The surface that the nanobody covered was made of helices and short stretches of loop, with several arginines set among nonpolar side chains. It belonged to our target, a four helix bundle protein from Luteitalea.

The target's sequence was: MSTQPRDLTERSLQFSRDLLLFIEREQERRVFPPRLLDQLMRAGTSIGAQNAEADSAISRKHLLSLRARALQEATETQYWLKVLASADRSDSAESIQKLTGQASELVAILTTCVKRLRGQ

The starting nanobody was: QVQLQESGGGLVQAGGSLRLSCAASGSVSFIESAGWYRQAPGKQRELVAHSESPSLIDYADSVKGRFTISRDNAKNTVYLQMNSLKPEDTAVYYCNAFVILRSGSGRDYWGQGTQVTVSS

Folding the sequences together gives this model.
């Protein structure tokens, strides 16, 4: 039984863990090109890396920059998951849909955070 | 459907301490940023402490070294530890938070306020 994430960093860490489990499984199955899975992994895990760095931001401008980078990575992750979904002819559809939902939630949250930080 | 509820106010003698609490309840995913404001009779409301992130905290000059803002993310609660209280600290204290809802949207909320009275 998992605990509810307590902040944005913890939430994006949970996404990274789910993504890594998915990628390990798909690498064993050989359904998708390895380079595509590598791109998804880099983008998806970078969301949390940027949010973790934001926990130590020293200014509002720096915090905004980091949240904006996290948003860019989440948007890229959505794209790679759409690519997988469009090419998928395996039993991976449910896992891809779950990850896509999580990535879309992160995009929504990060969009909200960026808009707030930009609002004077 | 989020409410912020302050508690911990009251009457205290000069030099004493109080700890204010602000609990967010309802459809809360997490608190993104939070702060404490106060309003004394006949005065404009002023910022006391603001936590934009765990590492980015601002205090009013009049409370630096005496007051500490902190959070407990597990309880969705924000605190203000007030030490070395002075009669000039007498005011209604208000909690403000930018809350990320379970839907992923975010909104600013204000509490109803709690009275702090410091007698000489």
């Amino acid at each position: 039984m998992s605990t509810q994430p307590r902040d944005l960093t913890e939430r994006s860490l949970q996404f990274s863990r789910d993504l890594l489990l998915f990628i390990e499984r798909e690498q064993e199955r050989r359904v998708f090109p390895p380079r595509l899975l590598d791109q998804l992994m880099r983008a998806g895990t970078s969301i949390g890396a940027q949010n973790a760095e934001a926990d130590s931001a020293i200014s509002r401008k720096h915090l905004l920059s980091l949240r904006a980078r996290a948003l860019q990575e989440a948007t890229e992750t959505q794209y790679w998951l759409k690519v997988l979904a469009s090419a998928d002819r395996s039993d991976s559809a449910e896992s891809i849909q779950k990850l896509t939902g999580q990535a879309s939630e992160l995009v929504a949250i990060l969009t909200t955070c960026v808009k707030r930080l930009r609002g004077q | 459907q989020v409410q912020l509820q302050e508690s911990g106010g009251g009457l205290v003698q000069a030099g004493g301490s109080l700890r204010l609490s602000c609990a967010a309840s309802g459809s809360v995913s997490f608190i993104e940023s939070a702060g404490w404001y106060r309003q004394a009779p006949g005065k404009q409301r002023e910022l006391v402490a603001h936590s934009e992130s765990p590492s980015l905290i601002d205090y009013a000059d009049s409370v630096k070294g005496r007051f500490t803002i902190s959070r407990d993310n597990a309880k969705n609660t924000v605190y203000l530890q007030m030490n070395s209280l002075k009669p000039e600290d007498t005011a209604v204290y208000y909690c403000n938070a930018f809350v990320i809802l379970r839907s992923g949207s975010g909104r600013d909320y204000w509490g109803q306020g709690t009275q702090v009275t410091v007698s000489s």

Every structure and binding outcome here was predicted by computer, and none came from an assay. Each mutant was compared with the reference, meaning the best design up to that point. I'll number residues sequentially along each chain, without an antibody scheme, and they belong to the nanobody unless I assign them to the target.

The first mutant combined S55P in CDR2 with F98I in CDR3. S55 had hydrogen-bonded to the backbone of target D55 and A57, while F98 lay against target T112 and R116. This pair was worth a look, because it impaired predicted binding. Proline made no lasting contact, although isoleucine kept the ring's partners and added target C113. Either the disengaged proline or the missing aromatic ring could have been responsible, and the starting design remained the reference.

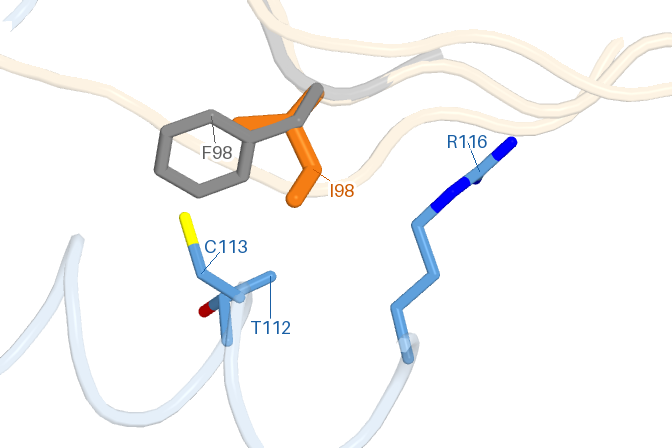
F98I is shown with the old binder laid onto the new pose, the old side chain in gray, the new in orange, and target T112, C113 and R116 in blue. Each close-up shows one of several predicted models, with close polar atoms joined by dashes; the text follows the consensus of the predictions, so the two can differ.

Next came S55A with S105G, replacing that same hydrogen-bonding serine and a CDR3 serine that grazed target T112. This mutant's modelled engagement with the target intensified, and it became the reference. A55 rested on target S56, neighbouring L56 gained target I58, and G105 stayed marginal. A small nonpolar group may have let CDR2 settle against the target, though the glycine's flexibility could also have helped.

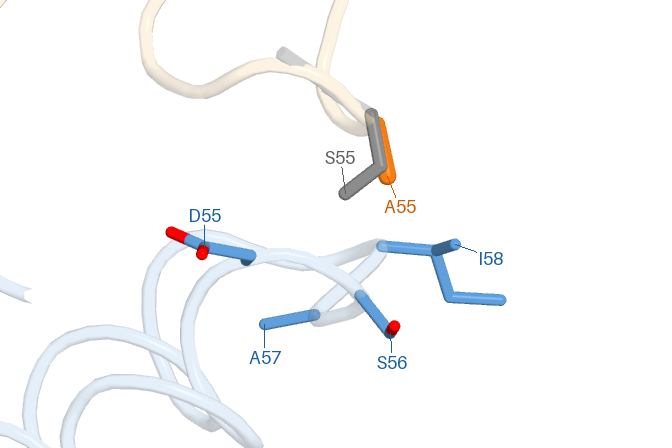
S55A is shown beside target D55, S56, A57 and I58.

E52R and S53N both fell in CDR2. E52 had formed salt bridges with target R60 and R116 and touched target L117, while S53 brushed target A54, A57 and L63. Incorporating the pair reduced predicted affinity, so it was dropped. N53 gained hydrogen bonds to the target backbone, but R52 put a positive charge beside target R60, and that repulsion probably outweighed them.

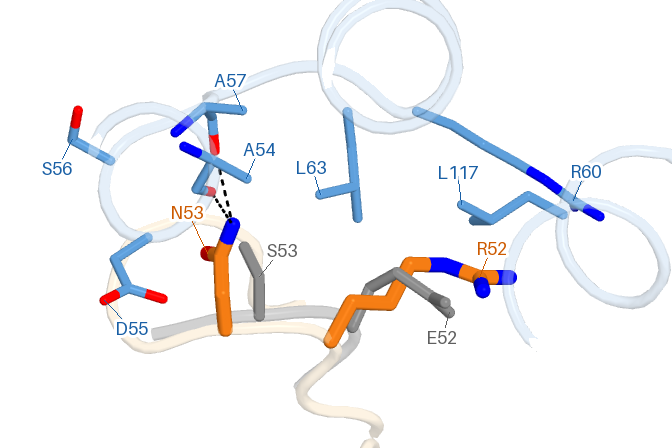
E52R and S53N appear with target residues including A54, A57, R60 and L63.

S53E and F98S replaced that lightly engaged serine and the ring lying on target T112 and R116. With these on the nanobody, computed affinity fell far below the reference. Both new side chains only skimmed the target, and E32 switched its salt bridge from target R67 to target R116. Serine presumably could not replace the broad face that phenylalanine offered an arginine.

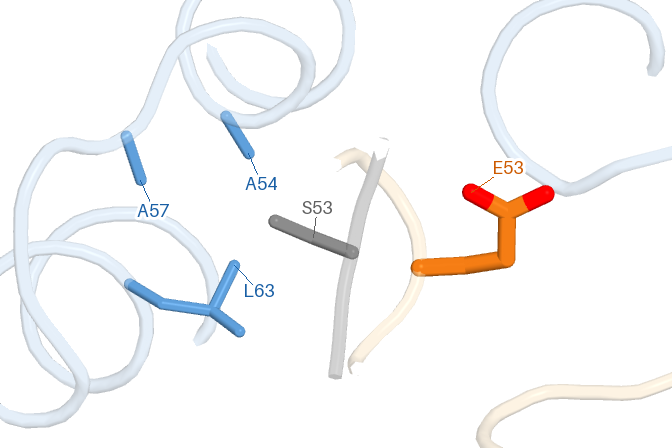
S53E is shown near target A54, A57 and L63.

Then E32L, in CDR1, was paired with S53T. E32 had formed a salt bridge with target R67 and touched target C113, whereas S53 contributed little. The prediction marked this as probably a neutral change, and the reference stayed. L32 lay against target L8 and C113, and T53 against target L63. New nonpolar contact may have offset the loss of E32's salt bridge and of the one between E52 and target R116.

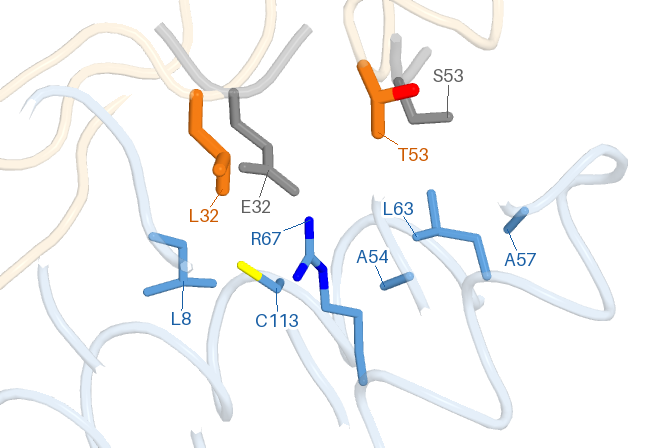
E32L and S53T appear with target residues including L8, L63, R67 and C113.

S33E in CDR1 arrived with L101F and R102S in CDR3. S33 had hydrogen-bonded to target R116, L101 had no stable partner, and R102 grazed target Q4. The trio deserved attention because it improved predicted binding, and it became the reference. E33 lay along target R116 and formed a salt bridge with it, as E52 gave up its own. Neither F101 nor S102 held the target, so the glutamate was the likeliest contributor, though it was never tested alone.

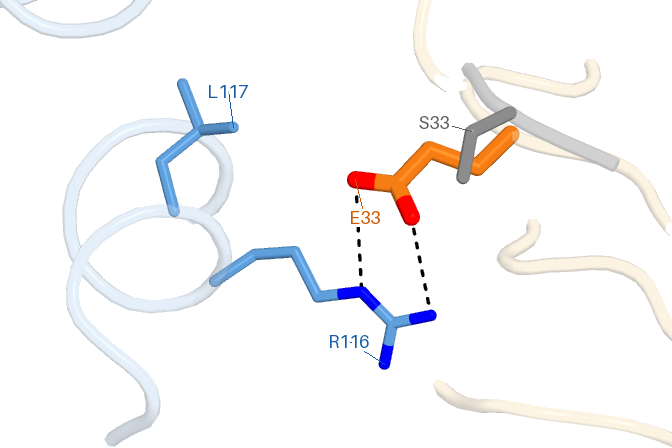
S33E is shown beside target R116 and L117.

The next mutant carried S29E, E32G and D108Q. S29 in CDR1 had hydrogen-bonded to target R11, E32 paired with target R67, and D108 in CDR3 paired with target R116. Its modelled engagement faded sharply. E29 gained a salt bridge to target R11, but G32 lost touch and Q108 offered target R116 only a hydrogen bond. The added charge apparently could not repay those removed.

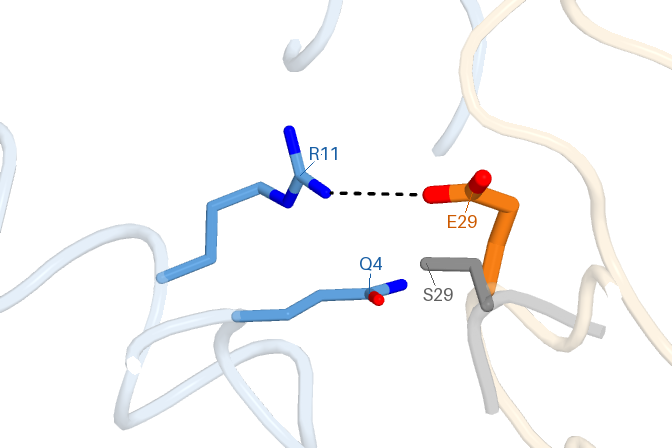
S29E is shown with target Q4 and R11.

E32L then returned alongside A55S, replacing the glutamate at target R67 and the alanine on target S56. Incorporating both greatly reduced predicted affinity. The nanobody could not be placed reliably on the target, so there were no contacts to explain the drop. Notice that E32L had been tolerated earlier, with a different partner and a different reference.

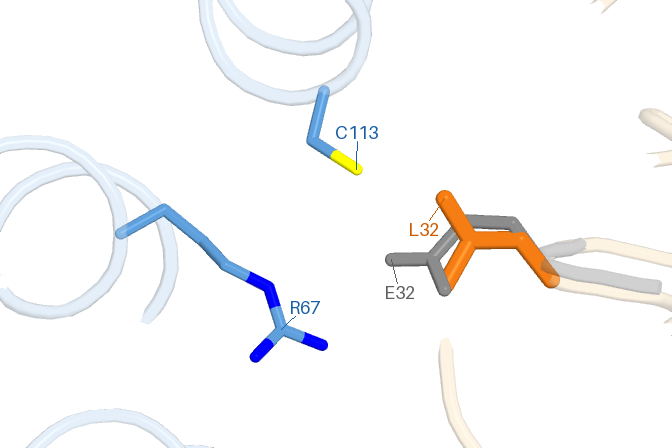
E32L appears near target R67 and C113, with the mutant laid onto the earlier design's pose.

A55S was also combined with L56I and F98L. A55 had touched target S56, L56 had covered target I58, S59 and R60, and F98 sat on target T112 and R116. With this set, computed affinity dropped far beneath the reference. S55 hydrogen-bonded to the backbone of target A57, I56 traded target R60 for target A57 and L63, and L98 kept the ring's partners. Elsewhere, F30 left target I109 and G104 lost its backbone hydrogen bond to target T112, hinting that conservative substitutions together had disturbed the fit.

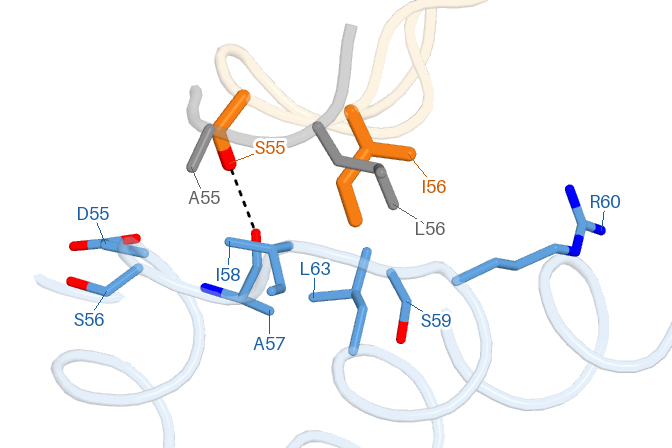
L56I and A55S are shown along target D55 through R60, with target L63.

E33D and L56D put aspartates in place of the glutamate on target R116 and the leucine over target I58, S59 and R60. The computed verdict was probably a much worse binder. D33 kept the salt bridge but no longer lay along the arginine, and D56 retained only target I58. Negative charge seemed a poor replacement for nonpolar contact, even near arginines.

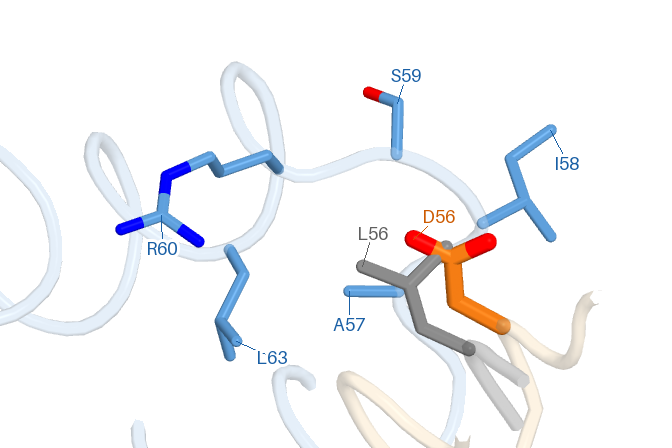
L56D appears with target A57, I58, S59, R60 and L63.

E32F came with S103I, replacing the glutamate at target R67 and C113 and a CDR3 serine that brushed target A108. The pair was instructive because it weakened predicted binding. F32 spread over target C113, R116 and L117, while I103 remained peripheral. The ring's contacts apparently did not make up for the salt bridge, and the reference held.

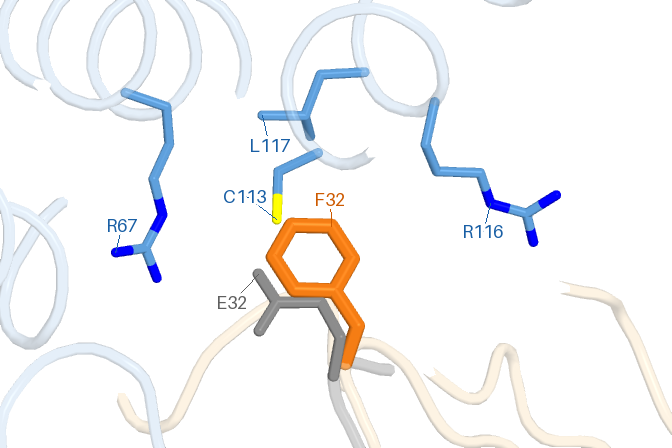
E32F is shown among target R67, C113, R116 and L117.

Next were F30Y and G104E. F30 in CDR1 had rested on target D7, L8 and I109, and the backbone of G104 in CDR3 had hydrogen-bonded to target T112. This mutant's predicted engagement fell away steeply. Y30 kept those partners and added target R6, but E104 had no lasting contact and S29 lost its bond to target R11. The loop may have needed glycine's freedom, or the tyrosine hydroxyl may have fitted poorly.

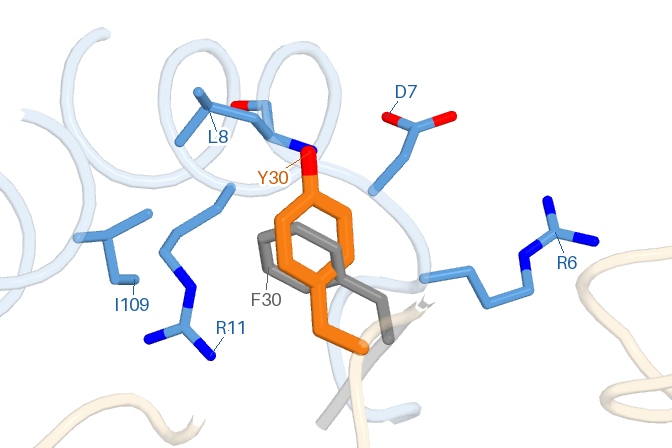
F30Y appears with target R6, D7, L8, R11 and I109.

S29M, E33P and L56I changed the serine bonded to target R11, the glutamate paired with target R116, and the leucine over target I58 through R60. Bringing them in lowered expected affinity. M29 touched target R11 and I109, P33 touched target R116, and I56 again left target R60 for target A57 and L63. Losing the charge at position 33 was a plausible cost, even though E52 resumed its salt bridge to target R116.

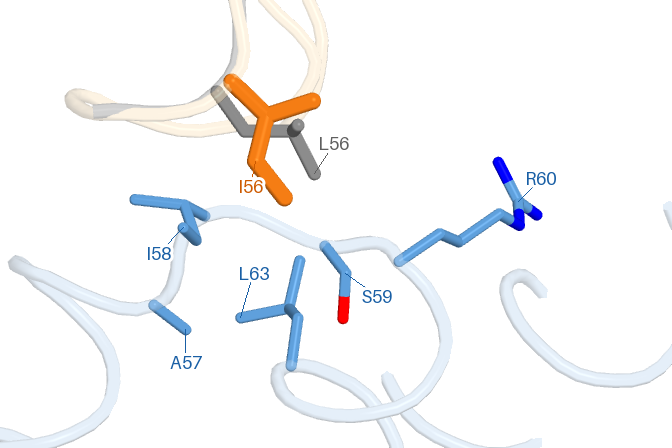
L56I is shown beside target A57, I58, S59, R60 and L63.

F30I and E52L replaced the ring on target D7, L8 and I109 and the glutamate paired with target R60. With both on the nanobody, computed affinity rose above the reference, and they were carried forward. I30 met target R6, L8 and I109, while L52 met target R60, L63 and L117. Framework residues N73 and N76 also reached target D7 and R6, respectively. With E33 already serving target R116, position 52 may have been more useful for nonpolar contact, although the two substitutions were not separated.

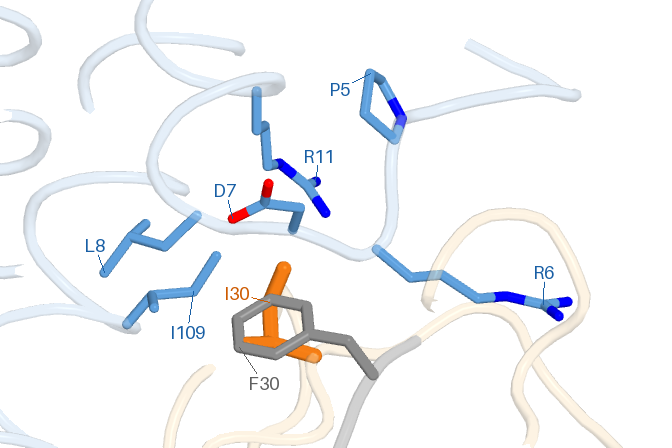
F30I appears with target residues including R6, D7, L8 and I109.

I100V and S102R both lay in CDR3. In the new reference, I100 touched target I109, T112 and C113, while S102 hydrogen-bonded to target R11 and touched target E105. The prediction read as probably neutral, and neither was kept. V100 lost target C113, and R102 retained only target E105, suggesting that the lost contacts mattered little.

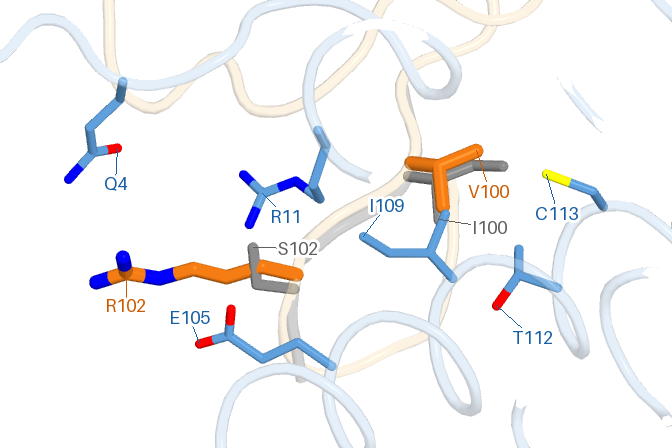
S102R and I100V are shown with target residues including R11, E105, I109 and C113.

E33D reappeared with S102F, altering the glutamate along target R116 and the serine at target R11 and E105. This mutant merited a look because it impaired modelled binding. F102 leaned on target R11, E32 lost target C113, and D33 once more kept the salt bridge without lying along the arginine. That repetition suggested that glutamate's extra carbon was useful.

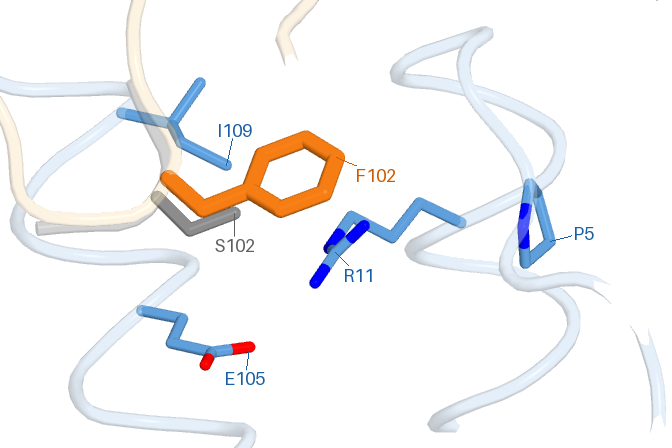
S102F appears beside target P5, R11, E105 and I109.

S29T and L52F replaced a serine that now only grazed target R6 and the leucine on target R60, L63 and L117. Predicted engagement likely remained steady, and the reference was unchanged. T29 stayed marginal and F52 touched only target R60, which L56 also regained. Position 52 seemed to tolerate another nonpolar side chain.

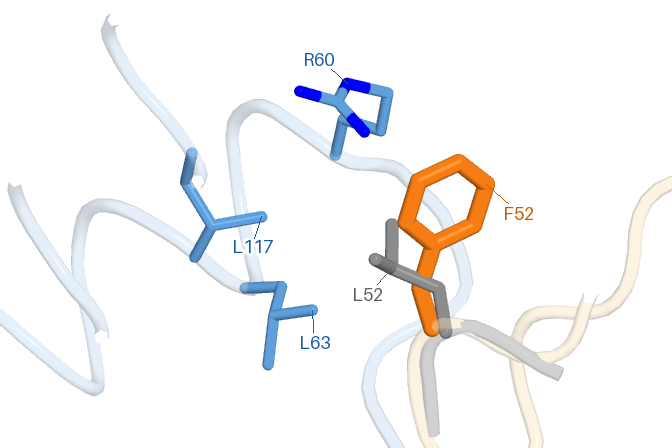
L52F is shown with target R60, L63 and L117.

F101W and D108A changed a ring that skimmed target I109 and the aspartate paired with target R116. Incorporating them cut predicted affinity severely. Neither new residue held the target, and S102 lost its contacts too. Removing D108 had now twice accompanied a large drop, which pointed to its salt bridge, though the bulky tryptophan might also have disturbed CDR3.

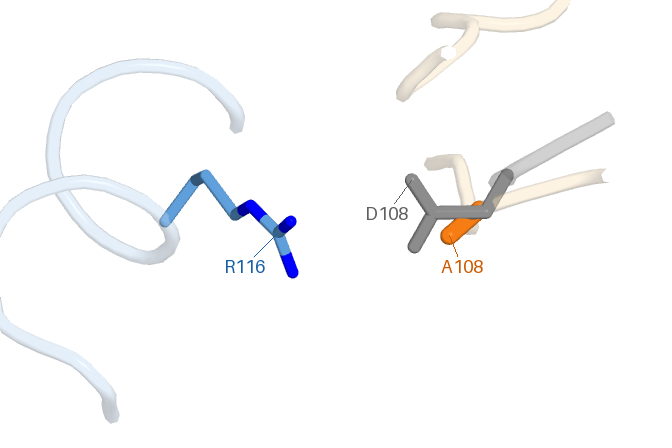
D108A is shown beside target R116.

I30F, L52E and A55S restored starting residues. I30 had touched target R6, L8 and I109, and L52 target R60, L63 and L117. A55 rested on target S56 and shared a backbone hydrogen bond with target D55. With these reversions, computed affinity decreased relative to the reference. The salt bridge to target R60 and the serine's hydrogen bonds returned, but F30 missed target I109, E52 missed target L63, and P54, N73 and N76 lost contacts. Close fit apparently counted for more here than the recovered polar bonds.

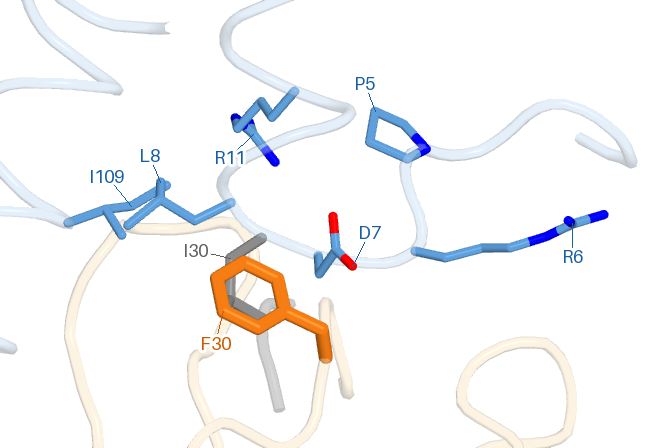
I30F appears with target residues including R6, D7, L8 and I109.

The best design overall was therefore the one that acquired F30I and E52L, on top of S33E, S55A, L101F, R102S and S105G. It was predicted to bind far better than the start, with a confidently modelled interface.

Its sequence was: QVQLQESGGGLVQAGGSLRLSCAASGSVSIIEEAGWYRQAPGKQRELVAHSLSPALIDYADSVKGRFTISRDNAKNTVYLQMNSLKPEDTAVYYCNAFVIFSSGGGRDYWGQGTQVTVSS

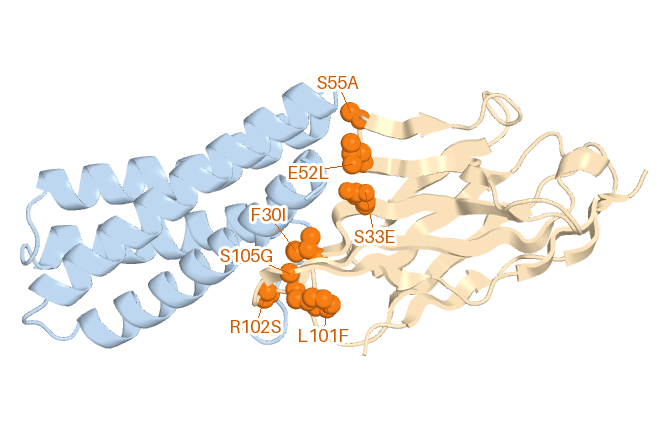
The whole final complex shows the target in pale blue and the nanobody in pale orange, with side chains that differ from the start as orange spheres.

So what did this target want? Substitutions always came in groups, which makes each preference an inference. The predictions favored acidic side chains at particular arginines: E33 and D108 at target R116, with aromatic F98 alongside, and E32 at target R67. Elsewhere they favored nonpolar fit, with I30 against target L8 and I109, L52 against target R60, L63 and L117, small A55 on target S56, and L56 on target I58 and S59. Isoleucine or valine at position 100 served target I109 and T112, and positions 29, 52 and 102 allowed some variation.

The predictions went against mutants that shortened E33, neutralized D108, replaced F98, L56 or G104, put serine or proline at position 55, or set a positive charge beside target R60. Replacing E32 was at best neutral. On this arginine-rich surface, they favored a binder that paired charges with target R116 and R67 and met the surrounding patches with well-fitting nonpolar side chains.